Q: What surface does this 64-residue minibinder cover on its target, a probable oligoribonuclease from the melanogaster group of fruit flies?

Target: MSTDIVWIDMDNSGSDPETDLILNFACFITDKDGNIKSVGPYFAINHPEEKFYKSGSFQMSVARELGVLDRCRNSSVKPEQAEDLMLNYLKNNVPRKACPIAGPFIHIDRVFIKKHMPSVDDYLNHDFVHLINFPNASLAMILFFNEKC

Starting binder: MISKEELGKIYKIAKYLAKLMYEIRKFMAKKAEETGEDIVILTEEEKEELRKIAKELYKEFFGD

Computed backbone of the complex, before any changes:
Amino acid sequence: MSTDIVWIDMDNSGSDPETDLILNFACFITDKDGNIKSVGPYFAINHPEEKFYKSGSFQMSVARELGVLDRCRNSSVKPEQAEDLMLNYLKNNVPRKACPIAGPFIHIDRVFIKKHMPSVDDYLNHDFVHLINFPNASLAMILFFNEKC
Amino acid sequence: MISKEELGKIYKIAKYLAKLMYEIRKFMAKKAEETGEDIVILTEEEKEELRKIAKELYKEFFGD
């Protein structure tokens, strides 16, 4: 079992993995002390234009204002390519199912990964609570919003 | 059983990691904006700059 940590952060079009989209993706790997071991590719994901209008969520409004939607529209990275990029990054940097995951909304993000990137979900360690053992998604969300405001 | 002191330490660690993730995301988003590239991959020099940022942040939170 590795002590390295896989960090995942994404912007989603909302909070419902059945109807909402992954818009962009960032991933990096640290040791247990937070020292950066690897930084993965950062990309926005292209979706059919009509899919961007199905959600009127707060997340979508923020993504529009921050230019994330423009990056999605201009991106050549499709959802299946995004899954392959992430899987290949992980396979080159961590053992299968060895590293816990972490992130500001990791509980929600994991559900999106399970729905939209099943091969990535299968490669990742199942247990993310071991890593931070914190009230952790809520805390990270508060910190994230405070930085935005 | 978790004491107030242990909760405080856990909170400090969580805050450090959240801030670290934010700084990395900000760095990569800036490069994406400046270059217009679909897939941002950091150079070794840029990764080293992030490691310096992470090290200073660690020192800020943990006193080394």

A: Mostly strands and neighboring loops. The binder's first helix crosses target Trp7, Phe28 and the acidic pair Asp9 and Asp11. Its connecting loop runs along the target strand around Tyr42, and its second helix reaches target Ile36. Every structure and binding outcome here is computed, not measured.

Q: Does R25K with L50M undermine what the starting binder does well?

A: No, it is predicted to keep pace, so the start remains the current lead. In the first helix, Lys25 preserves arginine's salt bridges to target Asp9 and Asp11, suggesting either positive side chain serves. Met50, in the second helix, only grazes target Ile36, much as leucine does.

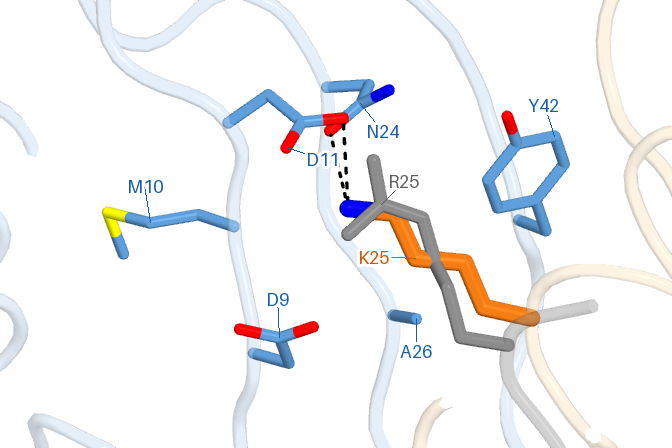
R25K near target Asp9, Asp11 and Tyr42, with the old side chain gray, the new one orange and target residues blue. In every panel, a dashed line is a polar contact in that particular model; the discussion ignores those that don't recur across predictions.

Q: What is the verdict on A18K with R51M: tighter, looser or the same?

A: The same, by prediction. First-helix position 18 has no steady contact either way. In the second helix, Met51 trades arginine's hydrogen bond to the target Ile36 backbone for packing against that residue, and the binder shifts. Neither mutation is kept.

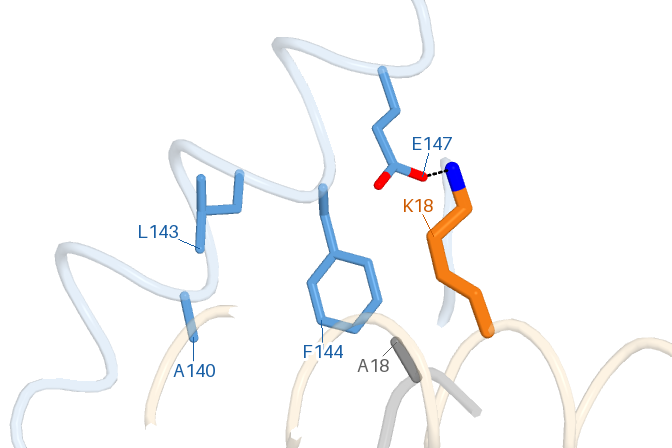
A18K with target Ala140, Leu143, Phe144 and Glu147.

Q: Does K19E with Y22F leave binding better or worse?

A: Neither; modelled binding is about equal, and the lead stands. These first-helix positions make no lasting target contact before or after, which may explain why even a charge reversal is tolerated.

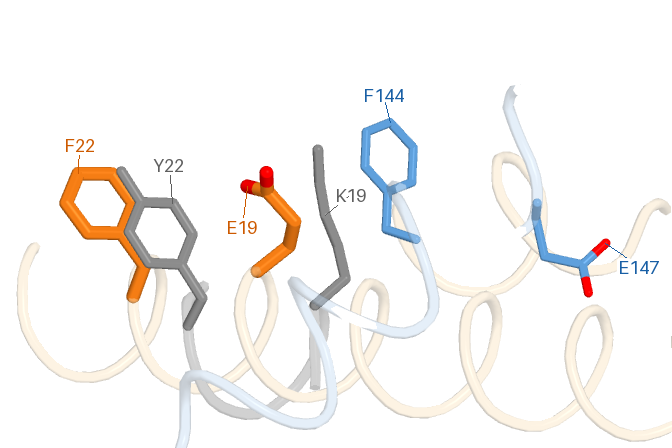
K19E and Y22F with target Phe144 and Glu147.

Q: Should I worry that I13T with K47E might wreck binding?

A: No, it should improve binding, and this mutant becomes the current lead. In the second helix, Glu47 rests against target Val39, which lysine only brushes, and binder Arg51 adds a hydrogen bond to the target Lys37 backbone. First-helix position 13 has no steady contact either way. The contacts point toward Glu47, but the mutations are not tested separately.

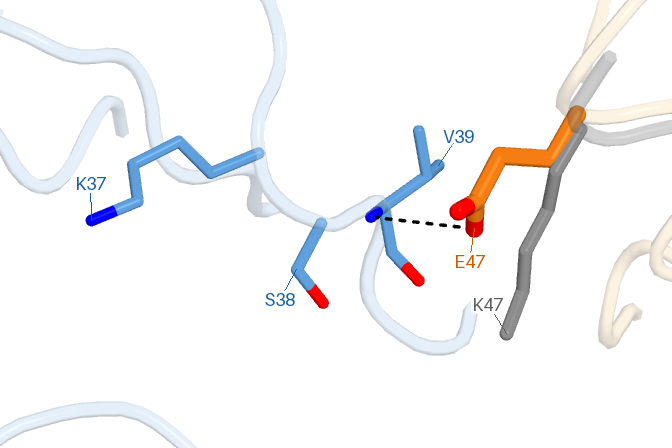
K47E beside target Lys37, Ser38 and Val39.

Q: How does predicted affinity change with I10R and A29L?

A: It holds steady, and neither is adopted. In the first helix, Arg10 newly reaches target Ile132, while Leu29 keeps target Tyr42 and adds Arg71. Binder Ala32 loses Tyr42, so gains and losses may cancel.

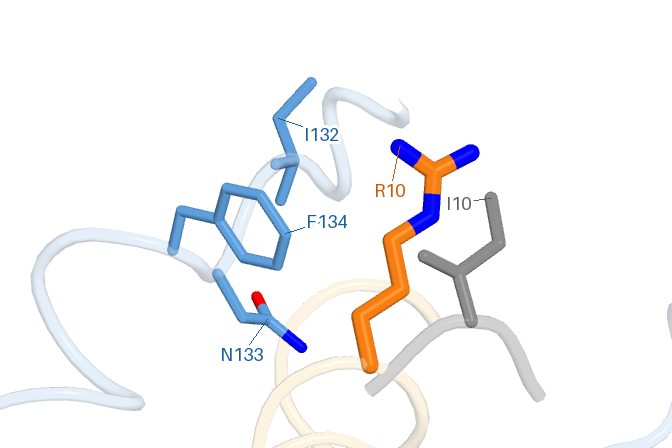
I10R near target Ile132, Asn133 and Phe134.

Q: Does D38S undercut the current lead?

A: No, it is expected to match the lead, which stays. Serine retains this loop position's hydrogen bonds to target Ser76, including its backbone, while losing the packing on Ser75. Aspartate's charge appears dispensable.

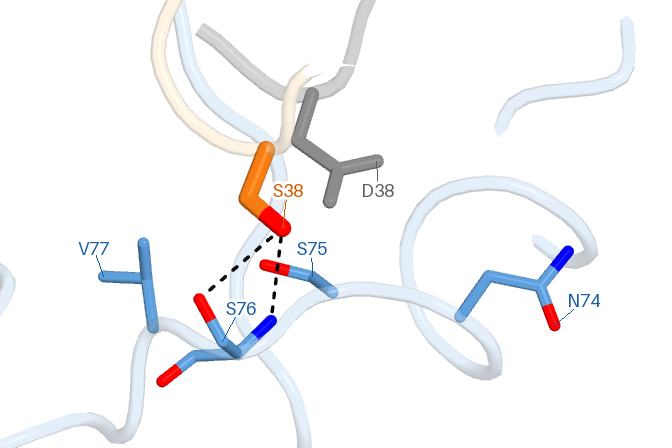
D38S beside target Asn74 through Val77.

Q: Tighter, looser or the same with L17W and E47W?

A: Far looser in the prediction, so both are dropped. First-helix Trp17 adds target Ile5 to leucine's contact with Trp7, and Trp47 spreads from target Val39 onto Ile36 and Lys37. But the binder shifts, and its Arg51 loses both hydrogen bonds to the target backbone. Either bulky ring could be displacing it.

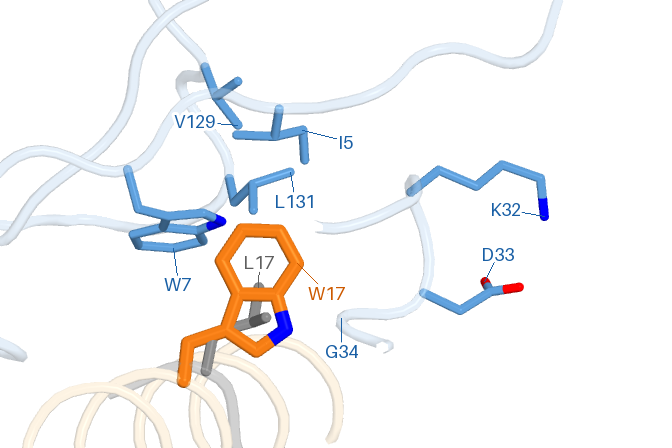
L17W among target Ile5, Trp7, Val129 and Leu131.

Q: Is binding better or worse with M21P?

A: Better, as modelled, making this the current lead. In the first helix, methionine touches target Trp7, Asp9, Phe28, Gly103 and Pro104; proline keeps Trp7, Phe28 and Pro104. The binder resettles, bringing its Leu20 onto target Phe28. Proline usually strains a helix, but here its compact ring may allow a better fit.

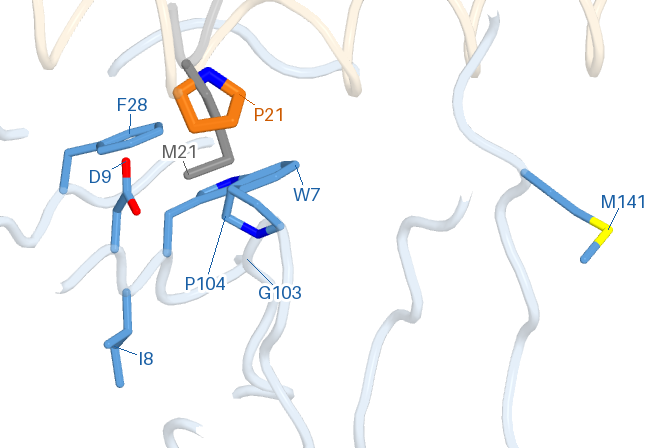
M21P among target Trp7, Asp9, Phe28 and Pro104.

Q: Should I fear for binding with A14W and K15Y?

A: No, predicted binding hardly moves, and the lead is unchanged. In the first helix, Trp14 lies against target Pro104, whereas alanine skims Ala140 and Ile142. Tyr15 gives up lysine's contact with target Leu139. As the pose shifts, binder Tyr16 exchanges target Gly34 for Trp7 and Phe134, apparently an even trade overall.

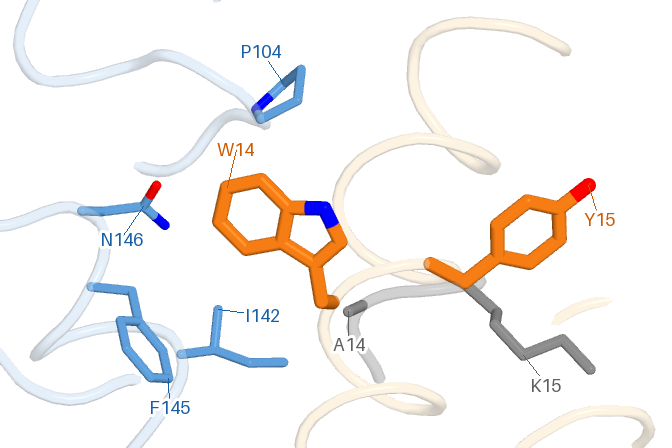
A14W and K15Y near target Pro104, Ile142 and Phe145, with the old binder overlaid on the new pose.

Q: What happens to predicted affinity with I24L and I41R?

A: It stays level, so neither is retained. First-helix Leu24 still meets target Phe28, swapping Ile36 for the similarly hydrophobic Val39. In the loop, Arg41 leans on target Pro41 as isoleucine does, perhaps through the hydrocarbon part of its side chain.

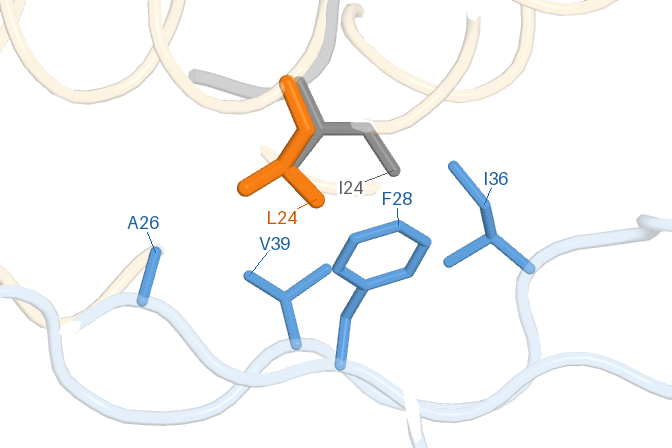
I24L among target Ala26, Phe28, Ile36 and Val39.

Q: Does L17F with V40A undermine the lead's strengths?

A: No, it is predicted to build on them and becomes the current lead. Phe17 keeps target Trp7 and exchanges Ile142 for Val129 and Leu131, a hydrophobic patch suited to an aromatic ring. In the loop, Ala40 preserves the packing and backbone hydrogen bond with target Tyr42. The binder shifts, its Ala14 reaching target Leu131 and its Leu20 reaching Trp7. Phe17 is the likelier contributor, though it is not tested alone.

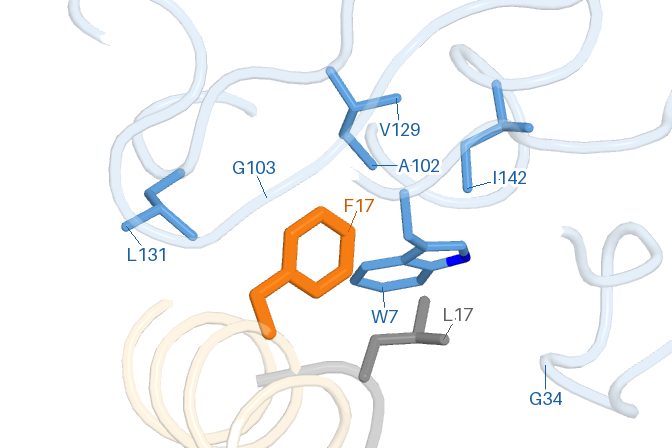
L17F among target Trp7, Val129, Leu131 and Ile142.

Q: What is the verdict on K9L with I10M?

A: The same computed binding, so the lead stays. Early in the first helix, Leu9 just grazes target Ile132 and Pro135, where lysine has no steady contact. Met10 settles on Ile132 instead of brushing Leu131, and binder Ala14 loses target Leu131. Extra hydrophobic contact here seems to offer little.

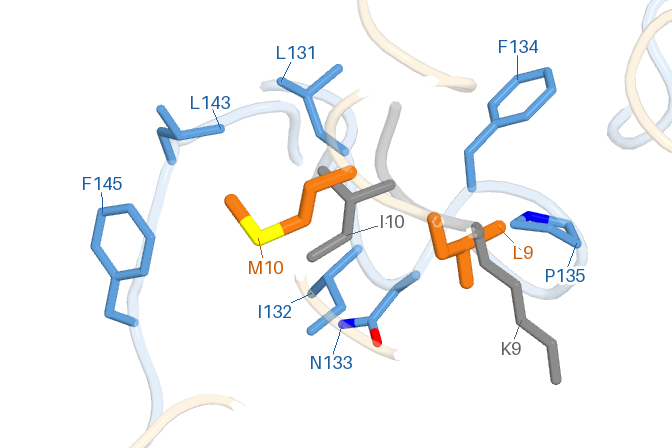
K9L and I10M near target Leu131, Ile132 and Pro135.

Q: Does A32E leave binding better or worse?

A: Neither, by prediction, and it is not kept. Late in the first helix, Glu32 maintains contact with target Tyr42 and adds a salt bridge to Arg71. Water may compete for these charges, offsetting the benefit.

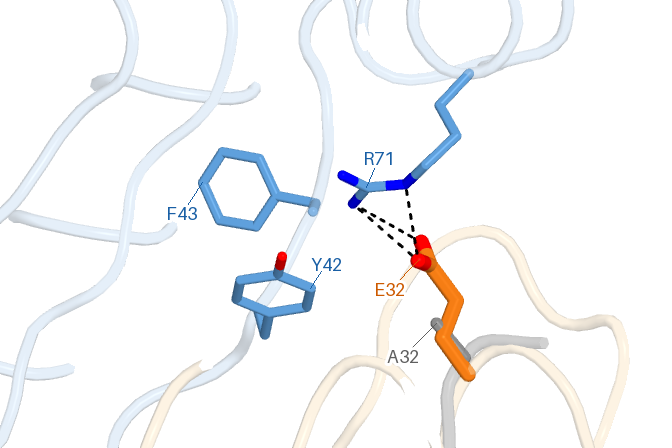
A32E near target Tyr42, Phe43 and Arg71.

Q: Is M28L a threat to binding?

A: No, it is expected to leave binding alone, and the lead stands. Leucine covers target Val39 and Tyr42 from the first helix just as methionine does, so either hydrophobic side chain seems adequate.

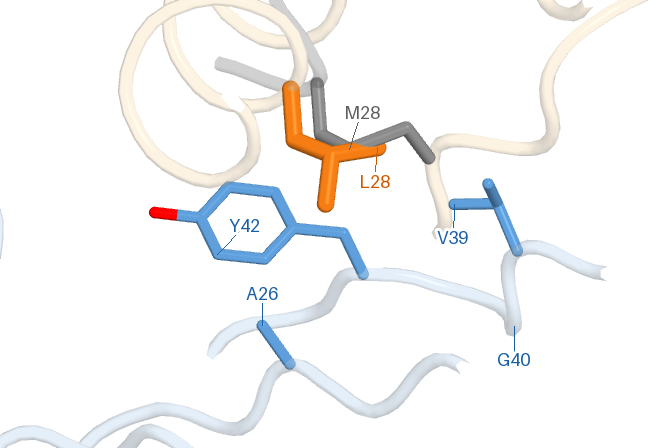
M28L beside target Val39 and Tyr42.

Q: How does predicted affinity respond to P21I with E47S?

A: It falls, and both are discarded. Ile21 touches the same target residues as proline, now Trp7, Asp9, Phe28 and Pro104. Short Ser47, however, loses glutamate's packing on target Ser38 and Val39 and its hydrogen bond to the Val39 backbone. The binder shifts, taking its Phe17 off target Val129 and Leu131. Losing Glu47 is a plausible cause, but Ile21 may contribute.

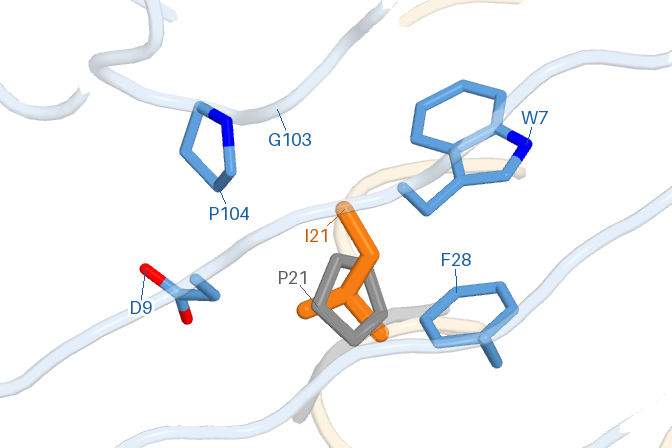
P21I among target Trp7, Asp9, Phe28 and Pro104.

Q: Does A18V weaken what the current lead achieves?

A: No, it keeps pace in the models without replacing the lead. Valine makes fuller contact with target Pro104 than alanine does, while binder Ala14 slips off target Leu131, possibly balancing the gain.

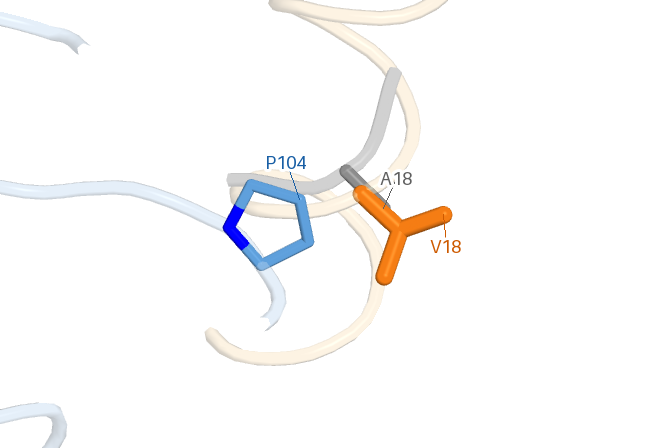
A18V beside target Pro104.

Q: Tighter, looser or the same for A32E with A54R?

A: Much looser, as predicted, so the lead stays. Glu32 again bridges to target Arg71. In the second helix, Arg54 keeps alanine's contact with target Ile36 and adds packing and a hydrogen bond with Asn35. Yet the binder shifts, and its Phe17 loses target Val129 and Leu131. Since A32E alone is neutral, Arg54 is the likely cause, perhaps being too large to sit against Ile36 without moving the binder.

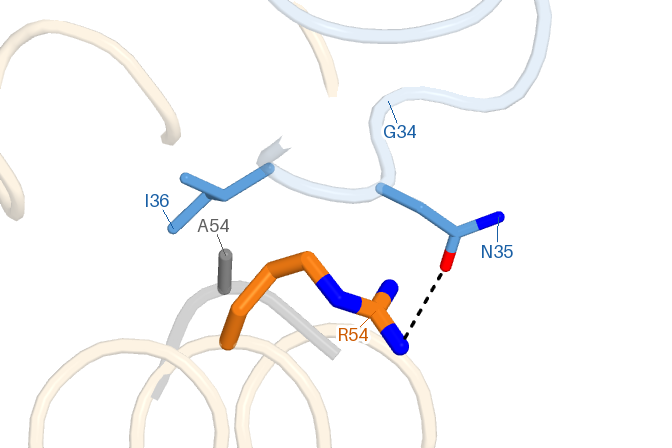
A54R beside target Gly34, Asn35 and Ile36.

Q: Is binding better or worse with I10W and Y58K?

A: About equal in the prediction, and neither is adopted. Trp10 reaches target Leu143, whereas isoleucine skims Leu131. In the second helix, Lys58 replaces tyrosine's packing on target Asp33 with hydrogen bonds to its backbone and to Asn35. In the shifted pose, binder Phe17 trades target Val129 for Ile5. These exchanges appear to even out.

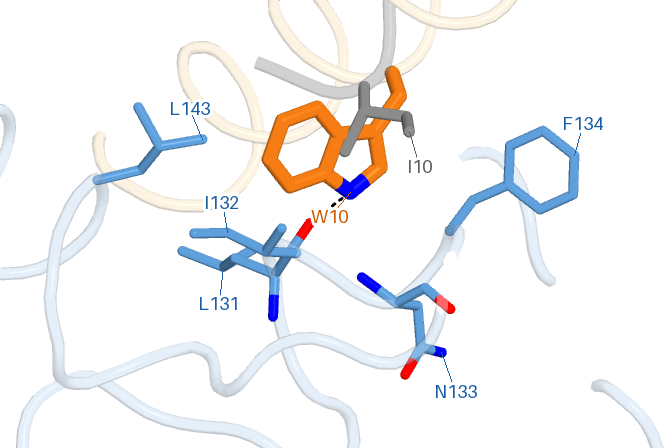
I10W near target Leu131, Ile132 and Leu143, with the old binder overlaid on the new pose.

Q: Should I worry about Y16F?

A: Yes, binding is predicted to worsen, so tyrosine stays. In the first helix, Tyr16 rests on target Trp7, whereas phenylalanine loses that contact and only brushes Gly34. Binder Arg25 also loses packing against target Asp9. The hydroxyl may help position the ring, though it has no steady hydrogen bond to the target in the current lead, so the contacts explain this only partly.

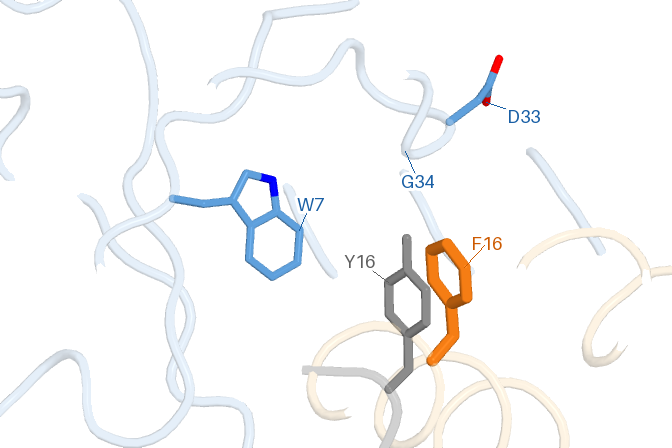
Y16F near target Trp7, Asp33 and Gly34.

Q: Which design comes out best overall?

A: The one carrying I13T, L17F, M21P, V40A and K47E. It is predicted to bind far better than the start, with a confidently modelled interface.

Final binder: MISKEELGKIYKTAKYFAKLPYEIRKFMAKKAEETGEDIAILTEEEEEELRKIAKELYKEFFGD

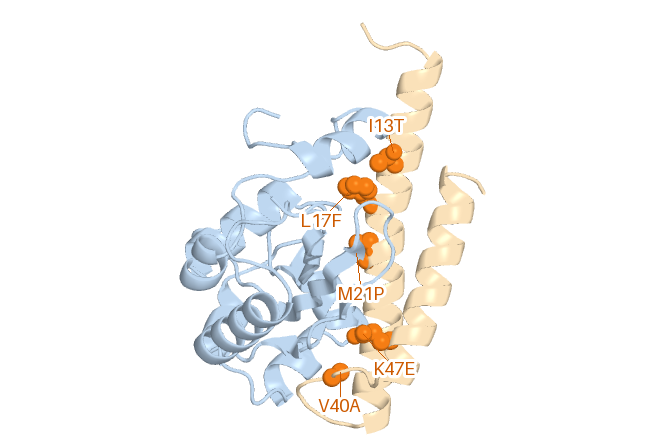
The final complex, with the target pale blue, the binder pale orange and side chains that differ from the start as orange spheres.

Q: What does this target want from a binder?

A: The predictions favor hydrophobic cover over target Trp7 and Phe28, supplied by binder Tyr16, Phe17, Leu20, compact Pro21 and Ile24, with Phe17 extending to target Val129 and Leu131. Arginine or lysine at binder position 25 complements target Asp9 and Asp11, and methionine or leucine at 28 covers target Val39 and Tyr42.

In the binder's loop, the favored design has a hydrogen-bonding side chain at 38 for target Ser76, hydrophobic Ile39 against target Val77 and Leu85, and a backbone hydrogen bond from 40 to target Tyr42. In the second helix, it has Glu47 reaching the target Val39 backbone and small Ala54 against target Ile36.

The predictions argue against phenylalanine at binder position 16, arginine at 54, and the pairs L17W with E47W and P21I with E47S. Extra contacts from binder positions 10, 18, 29 and 32 bring no clear computed gain, and a larger side chain is worth avoiding if it draws the first helix off its hydrophobic patch.